Antibody Fv design against a Bacteroidota lipoprotein

The site on this Bacteroidota lipoprotein posed a problem of mixed chemistry. Acidic side chains, which are costly to remove from water without a polar partner, lay beside aliphatic and aromatic ones, and an antibody Fv had to accommodate both. All structures and outcomes here were computed by a structure prediction model, and none was tested experimentally.

Target sequence: MNNINKTIMFFLSFVLFSCNENLSLNEKDVIKYDYLKPFLISNKTDFEGKHNIDTEDFEFSYEVVNTKRVLNEIDEKAKRESWHKRNLNTNTISYSKEIEIFKSELSLVVVNIKILENDNRIYFEIK

Starting Fv: VH: QVQLKESGPGLVAPSQSLSITCTVSGLSILFVSWNWVRQPPGKGLEWLGMIVRVGITIYNSTLKSRLSISKDNSKSQIFLKMNSLQTIDDARYYCVRLTVREPKGSYWGQGTLVTVSA VL: QAVVTQESALTTSPGETVTLTCRSSTGAVADTNKANWVQEKPDHLFTGLIGATSNRFPGVPARFSGSLIGDKAALTITGAQTEDEAIYFCALRINLVVVFGGGTKLTVL

In silico complex, binder last:
Amino acid sequence: MNNINKTIMFFLSFVLFSCNENLSLNEKDVIKYDYLKPFLISNKTDFEGKHNIDTEDFEFSYEVVNTKRVLNEIDEKAKRESWHKRNLNTNTISYSKEIEIFKSELSLVVVNIKILENDNRIYFEIK
Amino acid sequence: QVQLKESGPGLVAPSQSLSITCTVSGLSILFVSWNWVRQPPGKGLEWLGMIVRVGITIYNSTLKSRLSISKDNSKSQIFLKMNSLQTIDDARYYCVRLTVREPKGSYWGQGTLVTVSA
Amino acid sequence: QAVVTQESALTTSPGETVTLTCRSSTGAVADTNKANWVQEKPDHLFTGLIGATSNRFPGVPARFSGSLIGDKAALTITGAQTEDEAIYFCALRINLVVVFGGGTKLTVL
């Protein structure tokens, strides 16, 4: 299975449930969220995003030249911003942080990062 | 706790534009989606459209050409603009948090009555 | 141009179980339609009851439940009370848009 087929299959597995509930997002839609800045590195291409209008969750992915280098950059920035890291499995890393969504009210935000074998694309799920 | 308050013009002349402001307290409007719904006198509910948390809008397909929904996060306000009003647009207009799941629940404003009259 | 259809009126008595239904012109109602139930009382008092077919919102009495029955979404009131006399609307997501039913006037005698 070539890299294009793997990327299509992975992206479809993120989207196959409830496609009619998703809006396409561009980077401008996501960058408004300051707390996501550690996950939106500058040296990226081919940004793709989707928003589930029912759960209000969103996901995005982008291509990078060096996946390992970028994941390390993300980790350094996320730690600097006090995100808590967990390795969920070999291909999935989770970051969590309590974000103030209203005065004196905190909400837990979770960013799951998934990487496919032999893929230069990094996938993010924001819950 | 969470309160939605609509403020509108009351009376609008035919062919003029309607502007309604929904002021939200007790919940940040940045992280959730918001809907506009209307109820003509003696009739049921009609969904007008929504603004999702990232600012993209979706409209009722039959009214889409006349509607504009926006928000100002810094003022905690959601706006409805509707152009070219006719008497068929007489209704009570509501801002609504219409959700499919919790945690914050579903909220309706009290509505604001709009009458189209010369 | 989807149409969502509800019974126009139903009558029940205190203590009885009553079921209101919500049908789509586009096909069988499924969990993907995220059926939402809303109660209207005088004067224009709207209260959300159920979201996503069966999720009861905080503060809603346990006698209200939502489900799928056959091709329809359903709101069941188990042990109806006199204060449940109201108009009940369902709303379905069909593609990206939301469509309300015509509403069911429930009378509790």

Numbering is sequential along each chain and follows no antibody scheme. Binder residues are labelled heavy or light, and all others belong to the target. Each variant was compared with the parent sequence, the best design at that point.

1. Light R93S, in CDR-L3, was predicted to destabilize the complex. The arginine had rested against Ile53 and formed a salt bridge with Asp54, whereas the serine variant could not be placed reliably on the target. Serine was probably too short to replace either interaction.

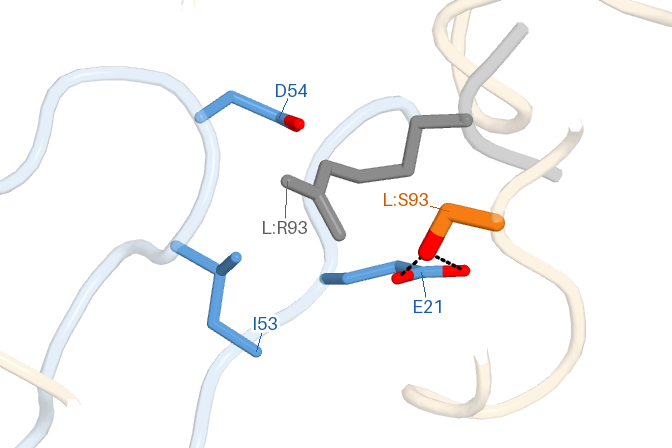
Light R93S near Glu21, Ile53 and Asp54, with the old side chain gray, the new one orange and target residues blue. The close-ups each come from a single predicted structure, whose polar contacts are dashed; a bond that most other predictions lack is treated as absent in the text.

2. Heavy R53S, in CDR-H2, left the prediction about level and was not kept. Serine retained the backbone hydrogen bond to Tyr33 but gave up arginine's contacts with Tyr35, His51, Glu56 and Phe58. New packing of heavy Leu30 on Ile101 and heavy Ser76 on Phe102 may have compensated.

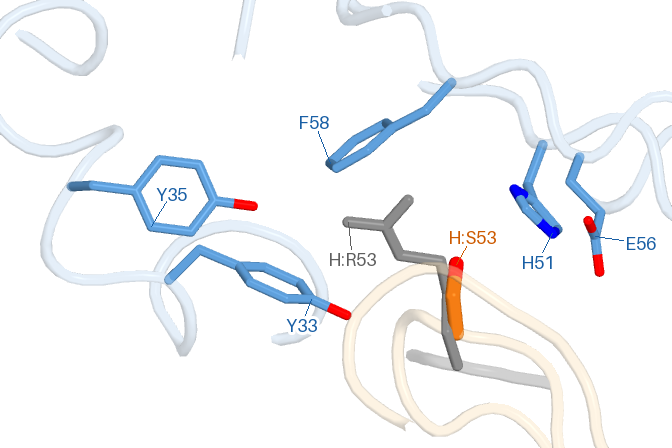
Heavy R53S with target Tyr33, Tyr35, His51, Glu56 and Phe58.

3. Light L96K, in CDR-L3, came out ahead in the prediction and entered the parent sequence. Lysine lay against Leu23 and Ile53 as leucine had, which its long hydrocarbon stem allows. Heavy Met50 gained contact with Ile53, and heavy Ser28 lost a hydrogen bond to Ile101. These exchanges did not clearly explain the gain.

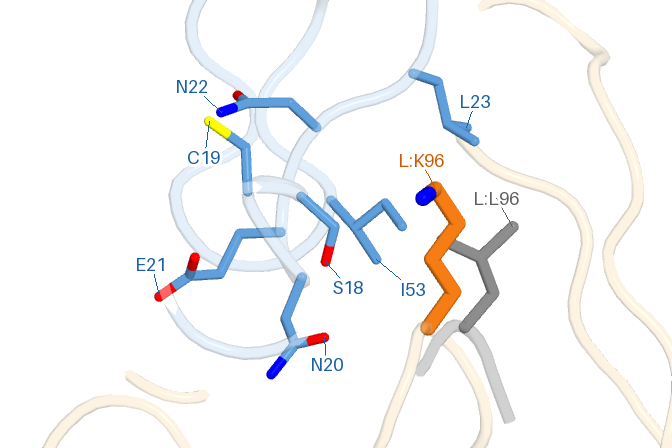
Light L96K with target Ser18 through Leu23 and Ile53.

4. Heavy I58K, in CDR-H2, was strongly disfavored by the calculation. Isoleucine had covered Leu23 and Ile53, and with lysine the binding geometry became uncertain. Although lysine had suited the same target pair from light position 96, here it may have forced a charge into the nonpolar contact.

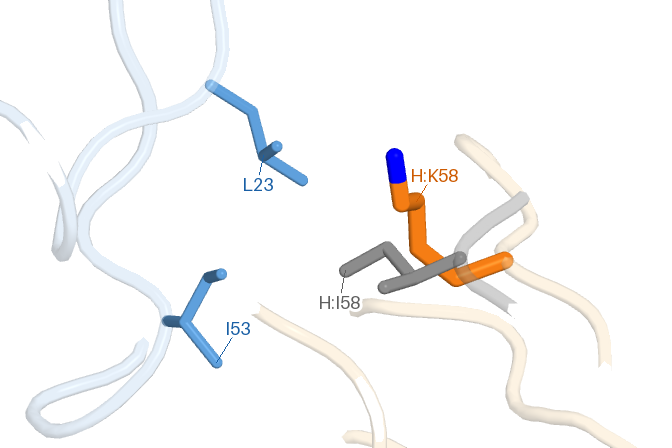
Heavy I58K beside target Leu23 and Ile53.

5. Heavy R101E, in CDR-H3, made little difference to the prediction and was set aside. Arginine had formed a salt bridge with Asp57 and a hydrogen bond to the Thr55 backbone, while glutamate only grazed Asp54. Tolerance of the charge reversal suggested that those bonds contributed little overall.

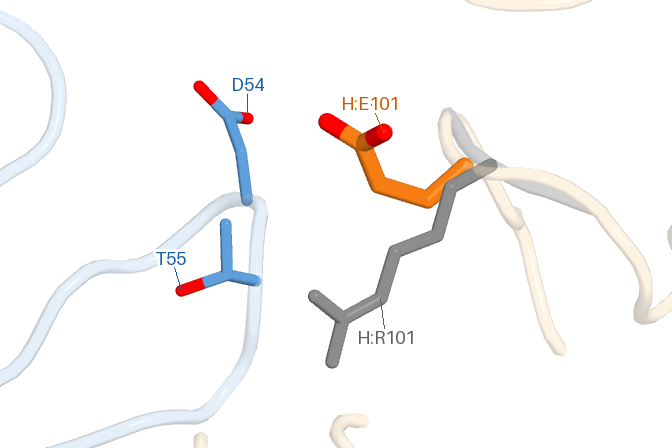
Heavy R101E near target Asp54 and Thr55, with the old binder superimposed on the new pose.

6. Heavy S33R/I58V with light K34R/N95T came out behind, with no dependable model of the complex. In the parent sequence, heavy Ser33 had hydrogen-bonded to Glu56, heavy Ile58 had met Leu23 and Ile53, and light Lys34 had touched Asp54. Light Asn95 had no consistent partner. Crowding by arginine at heavy position 33 was plausible, but no mutation could be singled out.

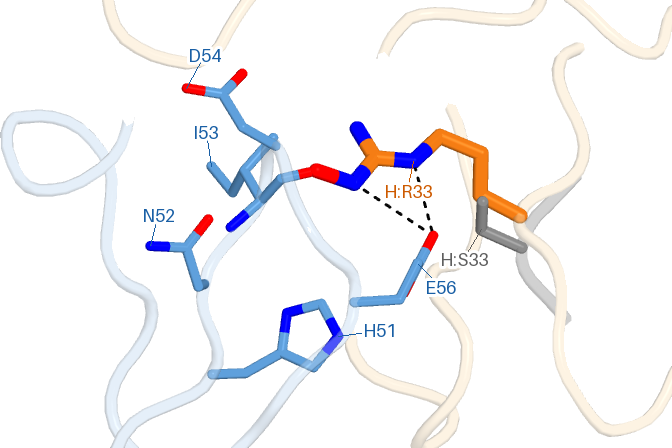
Heavy S33R with target His51, Asn52, Ile53, Asp54 and Glu56.

7. Light T32R, in CDR-L1, was neither favored nor disfavored by the calculation, so threonine stayed. It had only brushed Glu21, and arginine found no lasting contact. An added positive charge apparently offered little without a partner, even near acidic residues.

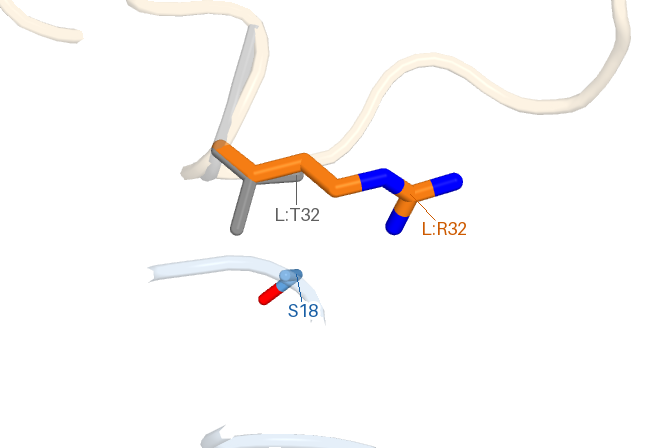
Light T32R near target Ser18, with the old binder superimposed on the new pose.

8. Heavy V100T, in CDR-H3, came out about even and was not adopted. Valine's packing against Asp54 gave way to a hydrogen bond from threonine to that residue's backbone. The side chains are similar in shape, and the new bond may only have repaid the cost of taking a hydroxyl out of water.

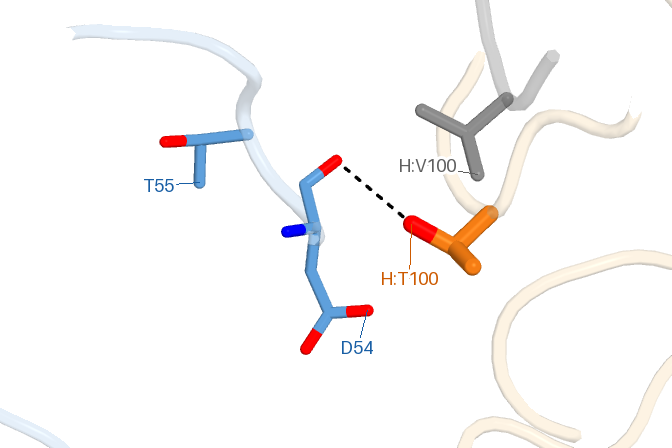
Heavy V100T beside target Asp54 and Thr55.

9. Heavy R53E was predicted to destabilize the complex. The backbone hydrogen bond to Tyr33 survived, but contacts with His51, Glu56 and Phe58 disappeared. Because serine had shed these without penalty, the likelier cause was the negative charge introduced near Glu56.

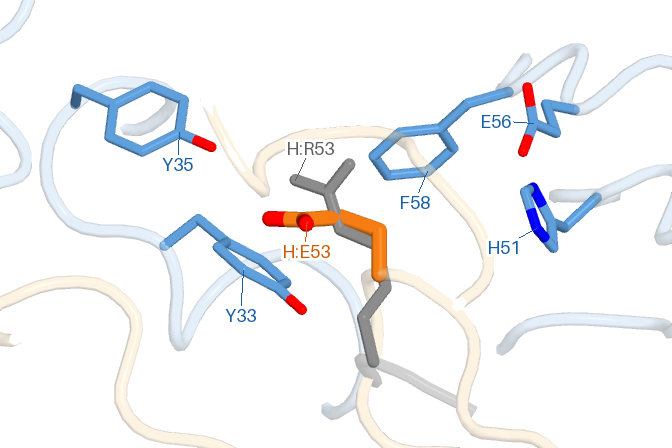
Heavy R53E with target Tyr33, Tyr35, His51, Glu56 and Phe58.

10. Heavy S33N, in CDR-H1, was favored by the calculation and carried forward. Asparagine kept the backbone hydrogen bond to Glu56 and traded serine's side-chain bond to that residue for one to the Ile53 backbone. The amide's longer reach may have helped. Elsewhere, heavy Val54 gained contact with Leu25, while heavy Ile58 lost contact with Ile53.

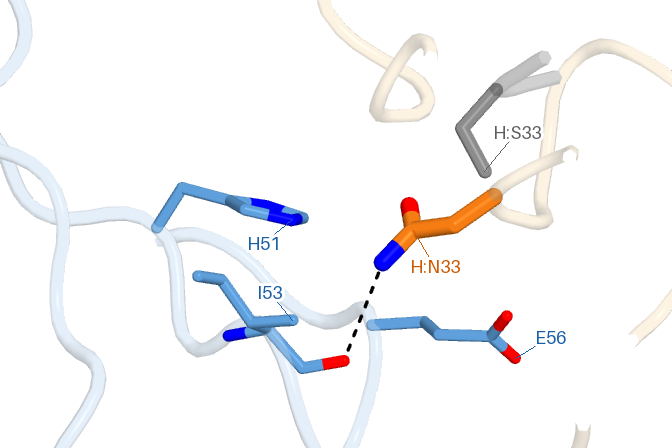
Heavy S33N among target His51, Ile53 and Glu56.

11. Heavy V54F, in CDR-H2, was predicted to stabilize the complex and joined the parent sequence. Valine had touched Leu25, Tyr33 and Phe58, and phenylalanine extended this packing to Asp29, Val30 and His51. Fuller coverage of a largely hydrophobic patch seemed to outweigh a lost backbone hydrogen bond to Tyr33.

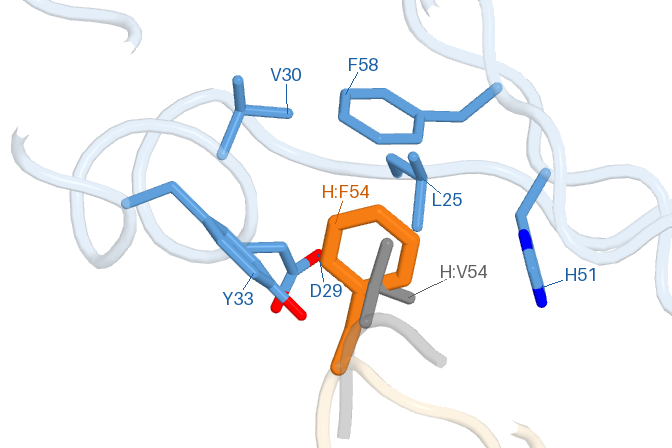
Heavy V54F with target Leu25, Asp29, Val30, Tyr33, His51 and Phe58.

12. Heavy F54V/V100M/R101A with light A30T fell behind in the prediction. Valine surrendered the ring's extra contacts, methionine only skimmed Asp54 where its predecessor had met Asp54 and Thr55, and alanine lost the salt bridge to Asp57. Light position 30 had no steady contact in either form. Removing the ring was a likely contributor, given variant 11, but its effect was not isolated here.

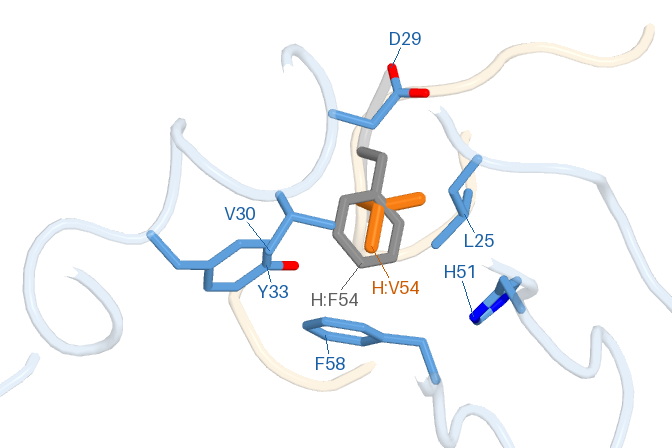
Heavy F54V with target Leu25, Asp29, Val30, Tyr33, His51 and Phe58.

13. Light R93L came out far behind in the prediction. Arginine had engaged Asn20, Glu21 and Ile53 and paired with Asp54, whereas leucine touched only Glu21. Together with the serine result, this suggested that the position needed length and positive charge, which hydrophobic bulk could not replace.

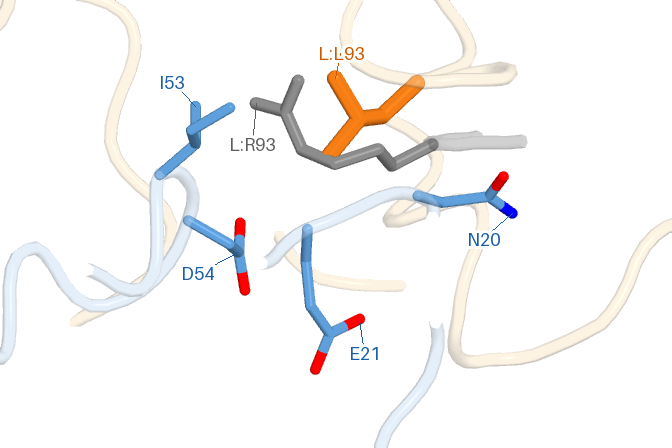
Light R93L with target Asn20, Glu21, Ile53 and Asp54.

14. Heavy R53Y was disfavored by the calculation. Tyrosine preserved the His51 contact and the bond to the Glu56 backbone, but lost the Phe58 contact and a side-chain hydrogen bond to Tyr33. Heavy Leu30 also parted from Tyr33. Since serine had been tolerated, the rigid ring may have disturbed neighboring CDR-H1.

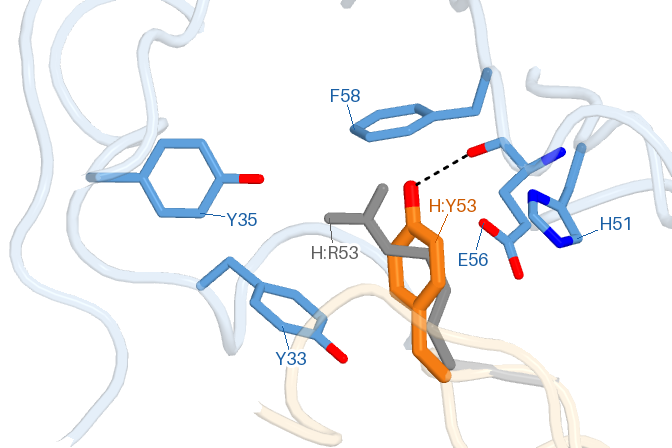
Heavy R53Y with target Tyr33, Tyr35, His51, Glu56 and Phe58.

15. Heavy F31Y, in CDR-H1, came out ahead in the prediction and was retained. Both rings lay against Tyr35 and Ile101, and the differences appeared elsewhere. Heavy Val2 and heavy Leu27 reached Phe102, and heavy Gly26 formed a main-chain hydrogen bond with Lys103. The hydroxyl may have acted indirectly, by changing how the loop settled.

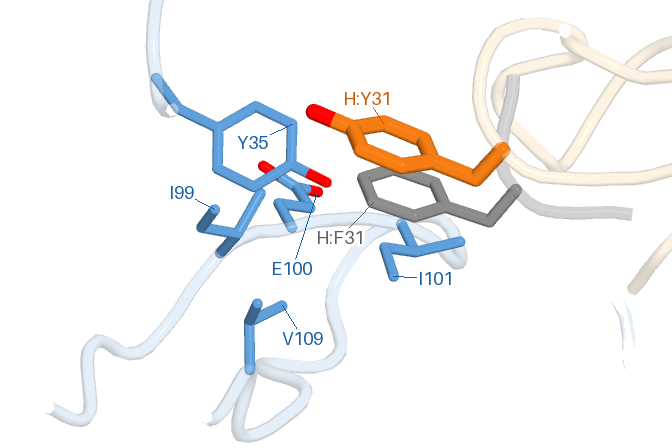
Heavy F31Y with target Tyr35, Ile99, Glu100, Ile101 and Val109.

16. Heavy L30K/N33S/W34F/V100M was predicted to stabilize the complex and became the parent sequence. Lysine preserved leucine's contacts with Tyr33, while serine kept the backbone bond to Glu56 but lost asparagine's bonds to His51 and Ile53. Heavy position 34 had no regular target contact before or after, and methionine met Asp54 but no longer Thr55. Heavy Tyr31 gained Tyr33 and Ile99 as partners, suggesting an adjustment of CDR-H1, but the credit belonged to the set as a whole.

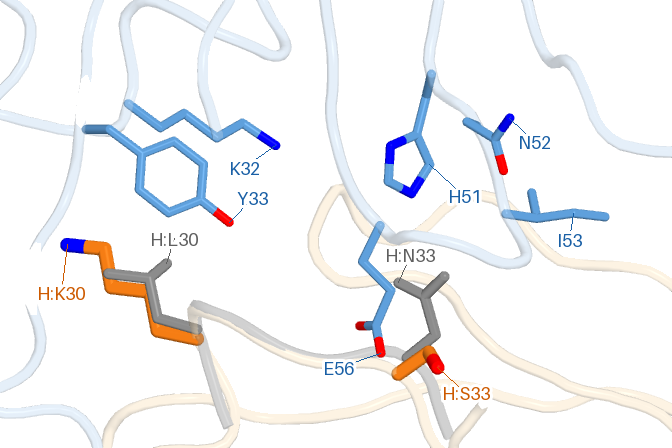
Heavy L30K/N33S with target Lys32, Tyr33, His51, Asn52, Ile53 and Glu56.

17. Heavy V32I, in CDR-H1, was disfavored by the calculation. Isoleucine pressed against Glu56, which valine had scarcely reached, and heavy Ser33 and heavy Arg53 gained hydrogen bonds there. However, heavy Leu27 and heavy Ser28 lost their packing against Ile101, and heavy Tyr31 left Ile99. The extra bulk may have drawn the loop away from more valuable hydrophobic contacts.

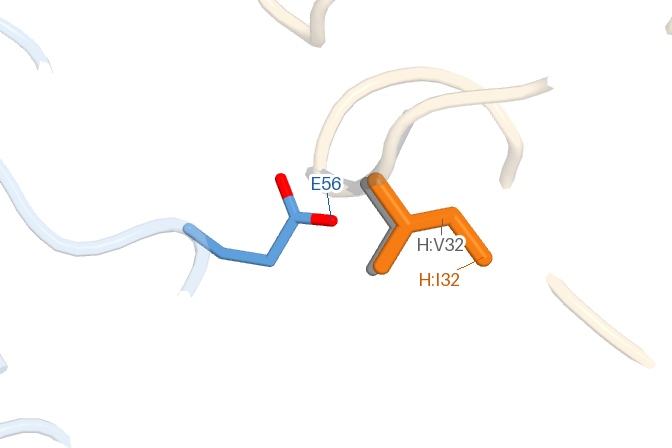
Heavy V32I beside target Glu56.

The best design was variant 16, which carried heavy L30K/F31Y/W34F/V54F/V100M and light L96K relative to the starting Fv. It came out far ahead of the start in the prediction, and its interface was modelled with confidence.

Final Fv: VH: QVQLKESGPGLVAPSQSLSITCTVSGLSIKYVSFNWVRQPPGKGLEWLGMIVRFGITIYNSTLKSRLSISKDNSKSQIFLKMNSLQTIDDARYYCVRLTMREPKGSYWGQGTLVTVSA VL: QAVVTQESALTTSPGETVTLTCRSSTGAVADTNKANWVQEKPDHLFTGLIGATSNRFPGVPARFSGSLIGDKAALTITGAQTEDEAIYFCALRINKVVVFGGGTKLTVL

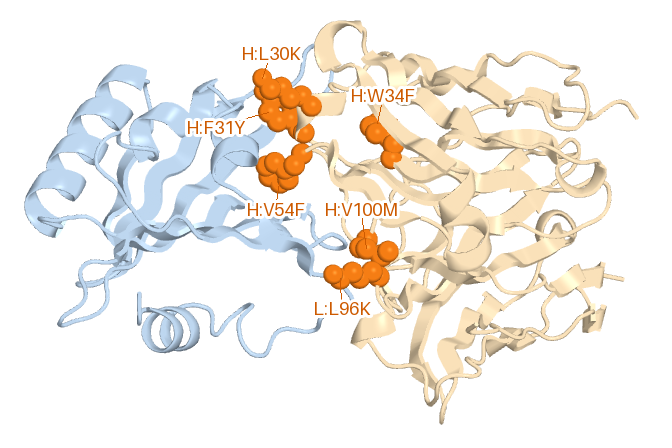
The final complex, with the target pale blue, the binder pale orange and side chains that differ from the start as orange spheres.

For this target, the predictions favored hydrophobic coverage combined with precisely placed charge. The clearest preferences were arginine at light 93 beside Asp54, isoleucine at heavy 58 over Leu23 and Ile53, and phenylalanine at heavy 54 against Leu25, Val30, Tyr33 and Phe58. Lysine was preferred at light 96, as was tyrosine at heavy 31, with CDR-H1 lying along Ile99 to Lys103. Heavy 33 accommodated a small polar residue, either serine or asparagine. Salt bridges from heavy Arg97 to Glu56 and heavy Lys104 to Glu105 were also modelled, although their importance went untested, while heavy 100 and 101 tolerated substitution.

The calculations argued against serine or leucine at light 93, lysine at heavy 58, an acid or a bulky ring at heavy 53, and enlarging heavy Val32. They did not reliably reward extra polar bonds, particularly when packing was lost elsewhere.